# Tuning a minibinder against a DUF1398 protein

The target is a DUF1398 family protein from Polynucleobacter sp., possibly a single domain of it. Its binding site combines a helix near the N terminus, exposed strands and their adjoining loops.

Target sequence: MIDQNTKTVIEACAQKSHDGLITFPEVLGQLVSVGVQSYFVDYRLAYITYYLNSNEAYQIPTEMPTLPVPSPFKKEEMISAIRRAQGDQVRYPEFLRLTMLAGCVGYTVWITGKHVTYFGAQGETHIEHFPGQ

Starting minibinder, 88 residues: SAEELAEIYAYLQYYAQQIRLAIRMLQELRREMARNRRRSRRRGNRRERDEDARRLRRWFRIYLRRLRKLVREFIRALRRFIRLAASQ

Folding the sequences together gives this model.
């Protein structure tokens, strides 16, 4: 059973990301502190599934754009959106919009694996490694 | 054009599917809220139950807001479809 502190930390990270009040490294630090191993942001279902080191899962809803039918996966546009977010040129809601337009249907943050995998609808992938690895 | 109508129809199908999903999520949240109200009557669990209730209401608002956005997009696409079909 997942304790209330873990749920609160997870939910705060998600909310602060949407509000522009937390950085990605800070999110990783907070999630590690409560035992999160990885999480999947599902663009089509509009929620995030967190997988804990305990093999428990915790799922929350998230704000997602209501853009029409996913586009073909465009790796160069994915990379562009990622670099703009890394450079603080776009906030998280716009990042979601830009990656969705580039054909992204979701991404998994592998905290222990220190990378992010972005997925297209046909099983296309793009892998971004954490900085300083 | 027939191609343009087919494209808008695909948008209508997509938004309809997403609306059904959002409604299902809202129905599930209602069931969870009911379960949480029945969960514990002892004072020792009140704080946990209140936190979960607040969480479920917040999630309900998020999905409700999504449903409203989807309905707006569906209506917009439907209006486009009707206008274009009338010009055929």
């Amino acid at each position: 059973m997942i304790d209330q502190n873990t749920k609160t930390v997870i939910e705060a990270c998600a909310q602060k990301s949407h509000d522009g009040l937390i950085t990605f490294p800070e999110v990783l630090g907070q999630l590690v502190s409560v035992g999160v191993q990885s999480y999947f942001v599902d663009y089509r279902l509009a929620y995030i599934t967190y997988y804990l080191n305990s093999n428990e899962a915790y799922q929350i809803p998230t704000e997602m754009p209501t853009l029409p039918v996913p586009s073909p996966f465009k790796k160069e546009e994915m990379i562009s959106a990622i670099r703009r977010a890394q450079g603080d040129q776009v906030r998280y809601p716009e990042f979601l919009r830009l990656t969705m337009l580039a054909g992204c249907v979701g991404y998994t943050v592998w905290i222990t694996g220190k990378h992010v995998t972005y997925f297209g609808a046909q099983g296309e992938t793009h892998i971004e490694h954490f900085p300083g690895q | 054009s027939a191609e343009e109508l087919a494209e808008i129809y695909a948008y209508l199908q997509y938004y309809a599917q997403q609306i059904r999903l959002a409604i299902r999520m809202l129905q599930e949240l209602r069931r969870e809220m009911a379960r949480n109200r029945r969960r514990s009557r002892r004072r020792g669990n009140r704080r946990e139950r209140d936190e979960d209730a607040r969480r479920l209401r917040r999630w309900f608002r998020i999905y409700l807001r999504r449903l409203r956005k989807l309905v707006r997009e569906f209506i917009r696409a439907l209006r486009r479809f009707i206008r274009l079909a009338a010009s055929q």

The binder's first helix lies against target L45, Y47, P68 and V69. Its second runs from target Q4, K7 and E11, across Y58, I60 and P61, to T66.

All structures and binding effects here are computed, and none is measured. Each candidate makes one mutation in the baseline, the best design so far.

## 1. I62->H

Binder I62, on the second helix, rests against target P61. What happens when a more polar histidine takes its place?

The mutation is expected to hurt, so I62 stays. Histidine touches target P61 and T62 and hydrogen-bonds to the backbone of A46 and T62, but binder D52 and R55 lose their hydrogen bonds to target Q4. The local gains may not repay the disturbance farther along the helix.

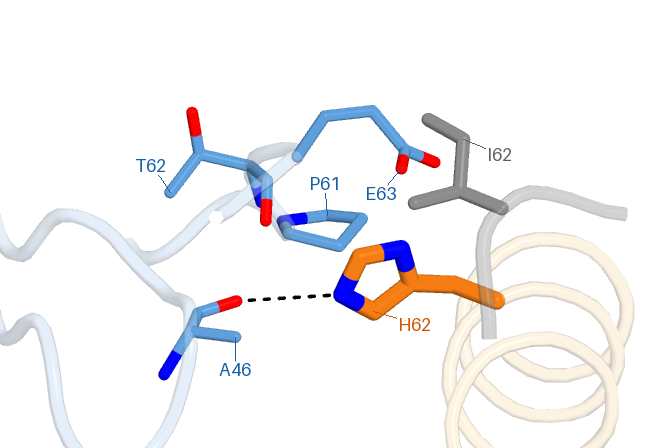
I62->H near target A46, P61, T62 and E63, with the old side chain gray, the new one orange and target residues blue. These views use one predicted model apiece and draw its polar contacts as dashes; the discussion ignores those that don't recur across predictions.

## 2. L70->Y

Farther along that helix, binder L70 sits against target T66. How does a tyrosine fare there?

The predicted loss is large, and leucine is kept. The candidate has no reliable placement on the target, so new contacts cannot be read. Perhaps the ring is too bulky for this spot.

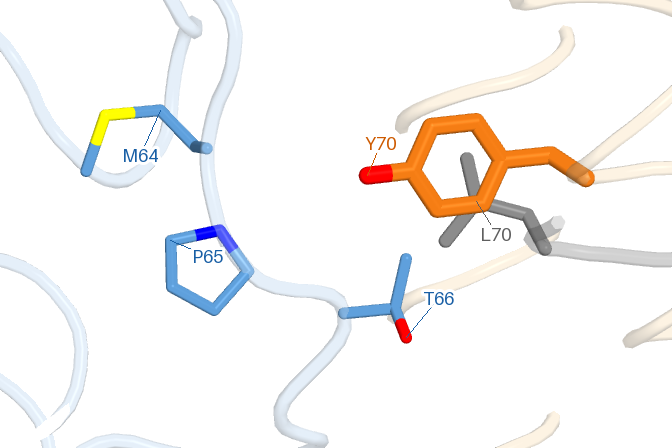
L70->Y beside target M64, P65 and T66.

## 3. Q18->D

Binder Q18, on the first helix, only grazes target R44. What does a negative aspartate do near that positive arginine?

It is expected to hurt badly, and the baseline stands. No trustworthy complex emerges. Aspartate is shorter than glutamine and lacks its hydrogen-bond donor, so it may bring a charge into the interface without reaching a partner.

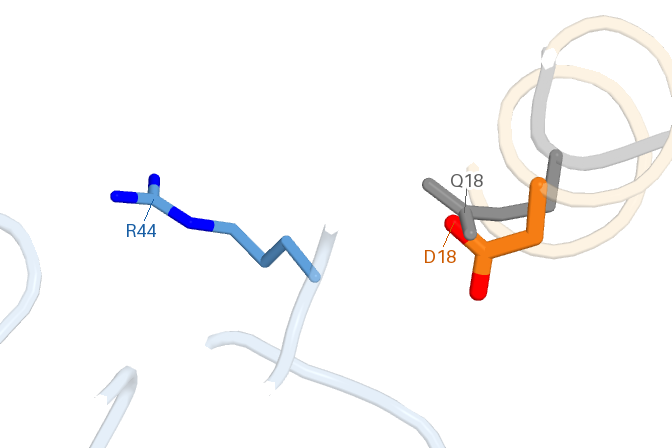
Q18->D beside target R44.

## 4. Y14->S

Binder Y14 lays its ring against target P68 and V69. What follows from shrinking it to serine?

The result is a predicted gain, and this candidate becomes the baseline. S14 still touches target P68 and now hydrogen-bonds to the backbone of V69. Binder Q18 and Y63 also gain hydrogen bonds to the target backbone, at L67 and A46 respectively. A small polar residue probably lets the helix settle closer to the loop.

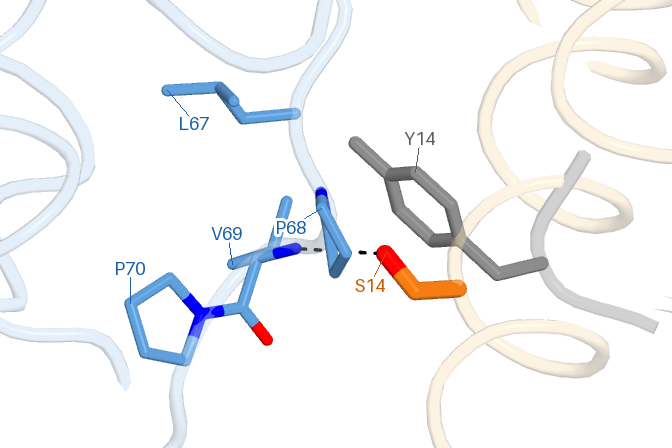
Y14->S along target L67, P68, V69 and P70.

## 5. E73->D

Binder E73, on the second helix, scarcely reaches target T66. Does it matter if the same charge sits on a shorter side chain?

The change is expected to hurt, and E73 remains. Aspartate does hydrogen-bond to target T66, but binder Y15 loses its packing against target L67. That packing may be worth more than a polar bond that must compete with water.

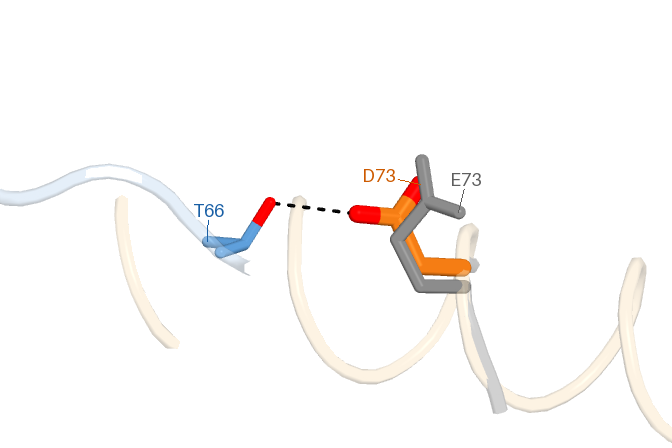
E73->D beside target T66.

## 6. E51->V

Toward the other end of the second helix, binder E51 leans on target Q4. What comes of a small, nonpolar valine here?

Predicted binding is essentially unchanged, so the baseline keeps E51. Valine only brushes target Q4, which suggests that the original contact contributes little.

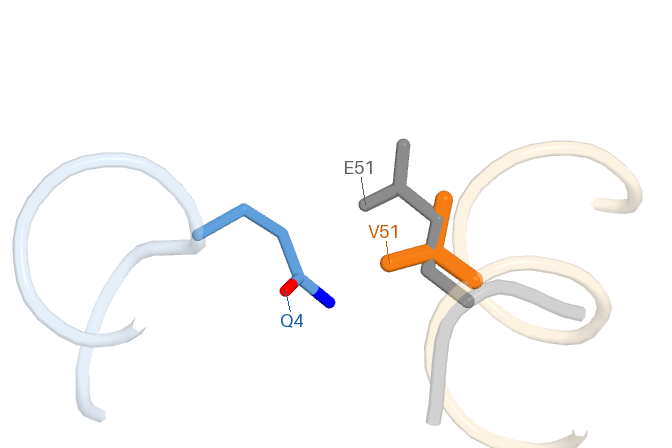
E51->V beside target Q4.

## 7. R66->D

Binder R66 lies against target A46 and hydrogen-bonds to the backbone of target M64. How does the interface respond to a short side chain of opposite charge?

A large loss is predicted, and arginine stays. The candidate finds no dependable binding arrangement. Aspartate lacks arginine's reach and its donors, and nearby target E63 may repel it.

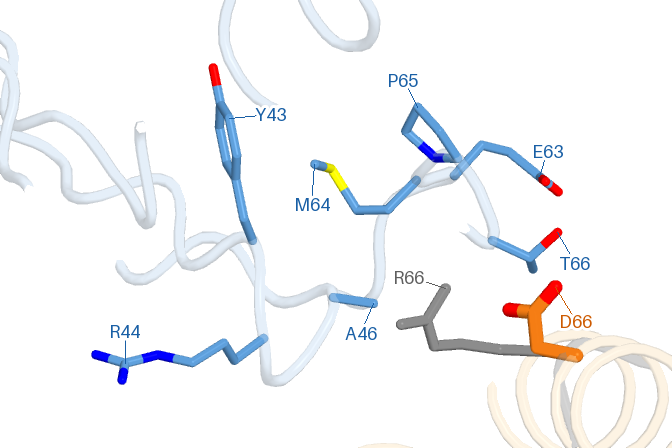
R66->D, laid onto the earlier design's pose, near target R44, A46, E63 and M64.

## 8. Y63->Q

Binder Y63 contacts target A46, Y47 and P61, and hydrogen-bonds to the backbone of L45 and A46. What is the effect of trading its ring for a flexible glutamine?

The mutation is expected to help greatly, and Q63 joins S14 in the baseline. Glutamine keeps the packing against target Y47 and P61 but not the backbone bonds, and binder R65 loses its salt bridge to target E63. These contacts do not explain the gain. One possibility is that a slimmer side chain relieves crowding.

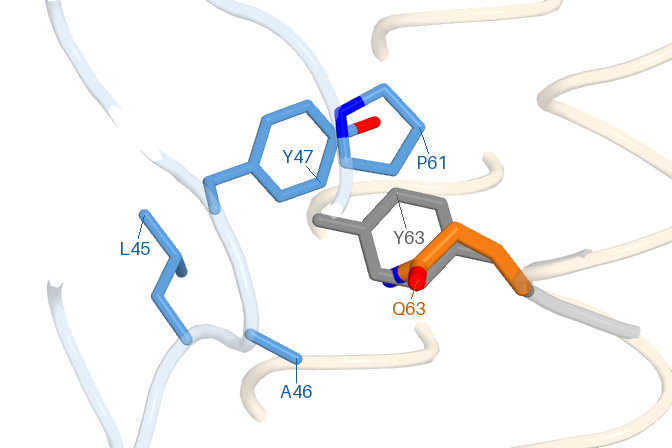
Y63->Q among target L45, A46, Y47 and P61.

## 9. L70->F

Binder L70 still rests on target T66. What about phenylalanine, a ring without tyrosine's hydroxyl?

This too brings a large predicted loss, and L70 is retained. The ring touches target T66, but binder Y15 loses its hydrogen bond to the T66 backbone and its packing against target L67. Binder Q18 also lets go of the L67 backbone. Both aromatic replacements fare poorly, so bulk is the likely problem, here apparently loosening the first helix's hold on the loop.

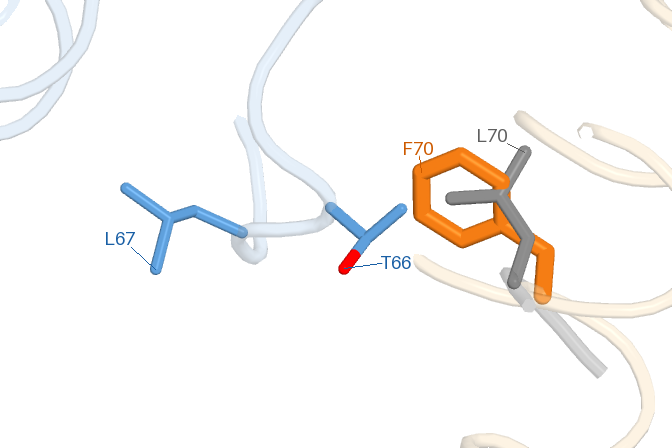
L70->F beside target T66 and L67.

## 10. W59->E

Binder W59 covers target Y58, I60 and P61 along a strand. How does glutamate do on this surface?

It is expected to hurt severely, leaving the baseline as it is. The binder can no longer be placed with confidence. Tryptophan's broad ring probably shields a largely nonpolar patch that a smaller, charged side chain suits poorly.

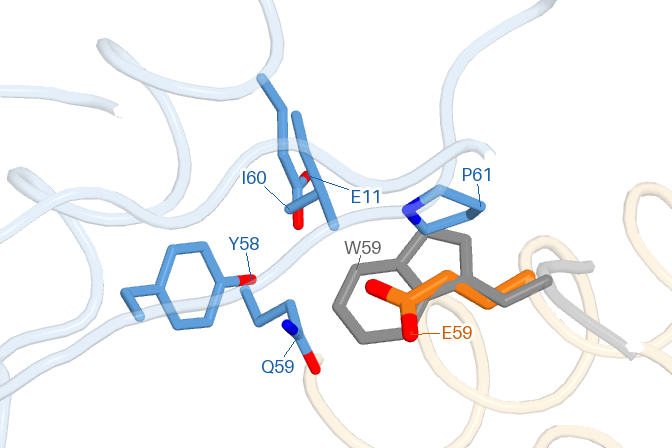
W59->E near target E11, Y58, I60 and P61.

## 11. K69->R

Binder K69 touches target T66. What changes with arginine, which keeps the charge and offers more hydrogen-bond donors?

The prediction is about level, so K69 stays. Arginine forms a salt bridge with target E63 and a hydrogen bond with T66. Binder Y15 and E73 gain packing against T66, while Y15 loses its bond to that residue's backbone. The exchanges seem to cancel.

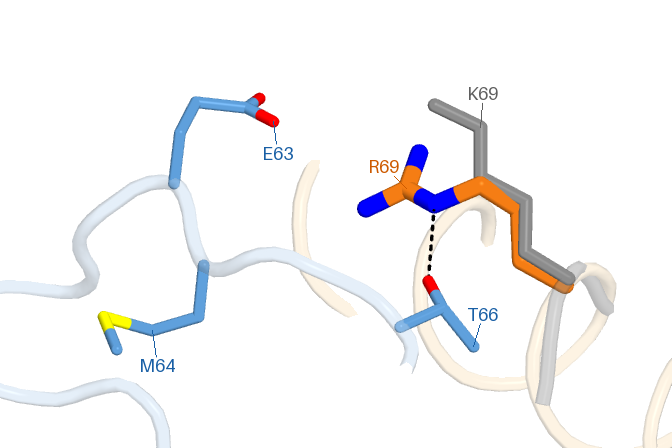
K69->R near target E63, M64 and T66.

## 12. R66->E

In the current baseline, binder R66 sits against target A46. How does glutamate, one carbon longer than aspartate, fare in its place?

Again the predicted loss is large, and R66 is kept. No credible bound structure results. Since both acids fare badly, charge reversal near target E63 is a plausible cause, though both also give up arginine's length and donors.

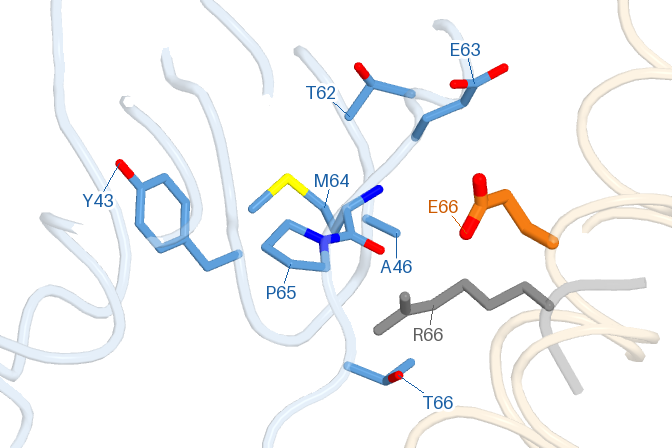
R66->E near target Y43, A46, E63 and M64.

## 13. S14->L

Binder S14 touches target P68 and hydrogen-bonds to the backbone of V69. What does a hydrophobic leucine make of these nonpolar neighbours?

It is expected to hurt considerably, so serine remains. Leucine contacts both target residues, and binder Y11 now reaches V69, but serine's backbone bond is gone. Binder Y15 and Q18 lose their packing and hydrogen bond, respectively, to target L67, and binder L21 parts from target R44. With leucine and tyrosine both behind serine, this position appears to favor a small residue that can bond to the backbone.

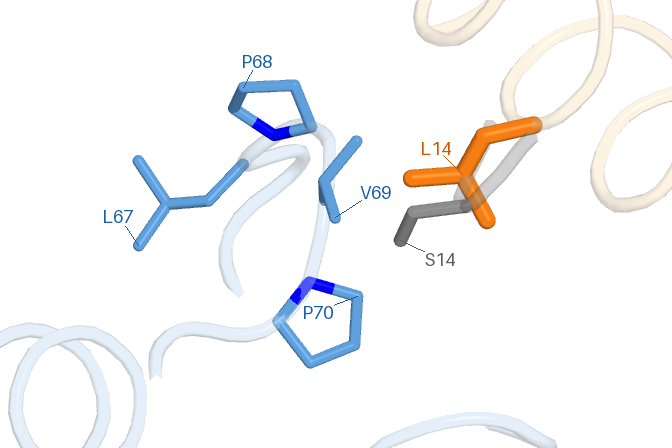
S14->L along target L67, P68, V69 and P70.

## 14. L21->A

Binder L21, on the first helix, nestles against target R44 and L45. What happens when it is trimmed to alanine, a good helix former?

A loss is predicted, and leucine stays. Alanine hardly reaches target L45, so the cost probably comes from lost nonpolar packing.

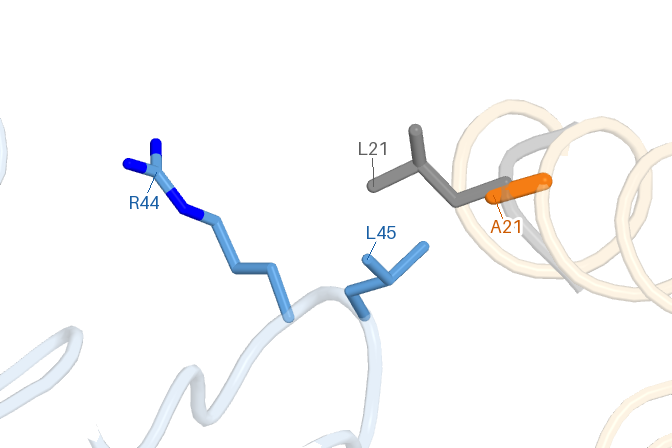
L21->A beside target R44 and L45.

## 15. L21->I

With binder L21 still against target R44 and L45, what does isoleucine do, equal in size but differently branched?

This mutation is also expected to hurt and is set aside. Isoleucine retains target L45 but not R44, and binder Y15 loses its hydrogen bond to the backbone of target T66. Leucine's shape seems to matter along with its hydrophobicity.

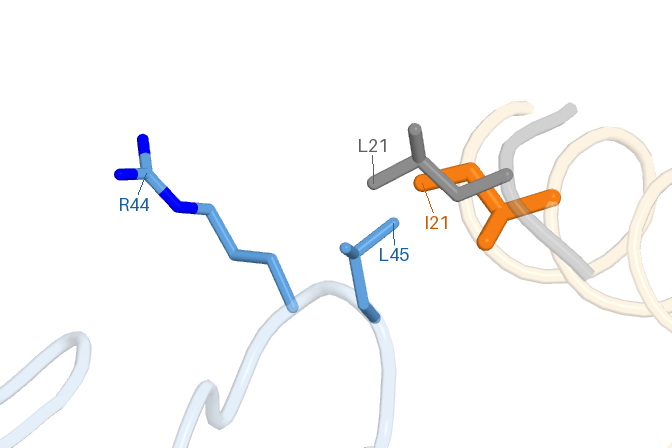
L21->I beside target R44 and L45.

## 16. D52->Y

Binder D52 hydrogen-bonds to target Q4 and forms a salt bridge with target K7. How does a large, neutral tyrosine compare?

It brings a steep predicted loss, and D52 is kept. The binder's position on the target becomes uncertain. Removing the charge that pairs with K7, adding bulk, or both could be responsible.

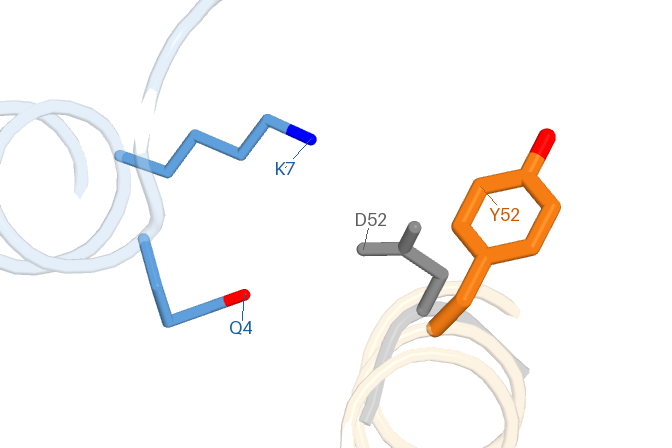
D52->Y beside target Q4 and K7.

## What this target wants

The best design carries Y14->S and Y63->Q, together a large predicted gain over the start.

Final sequence: SAEELAEIYAYLQSYAQQIRLAIRMLQELRREMARNRRRSRRRGNRRERDEDARRLRRWFRIQLRRLRKLVREFIRALRRFIRLAASQ

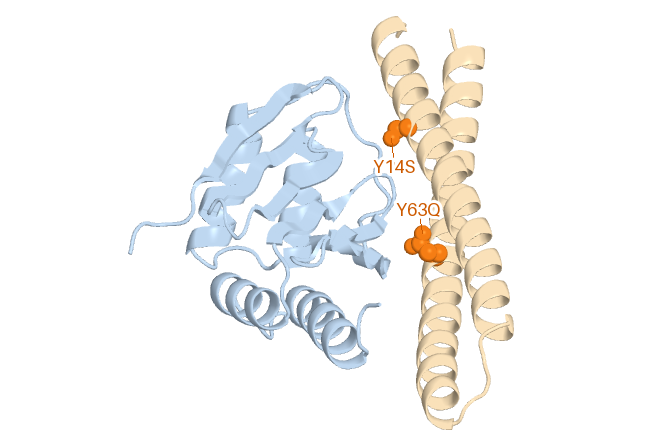
The final complex, with the target pale blue, the binder pale orange and the side chains from Y14->S and Y63->Q as orange spheres.

Along the target loop from T66 to V69, the predictions favor backbone hydrogen bonds from the binder's first helix, supplied by a small polar S14, by Y15 and by the amide of Q18. They prefer leucine at binder position 21, against target R44 and L45, and at position 70, against target T66.

Over the target's strands, they favor a broad aromatic at binder position 59 and glutamine over tyrosine at 63, with isoleucine ahead of histidine at 62. They also favor keeping the positive binder R66 by target A46 and the negative binder D52 facing target K7. Binder positions 51 and 69 tolerate the replacements tried.

The binder changes expected to hurt most are acids at 18, 59 or 66, aromatic rings at 52 or 70, and leucine in place of serine at 14. A new hydrogen bond is no assurance of a predicted gain, especially when contacts elsewhere are lost with it.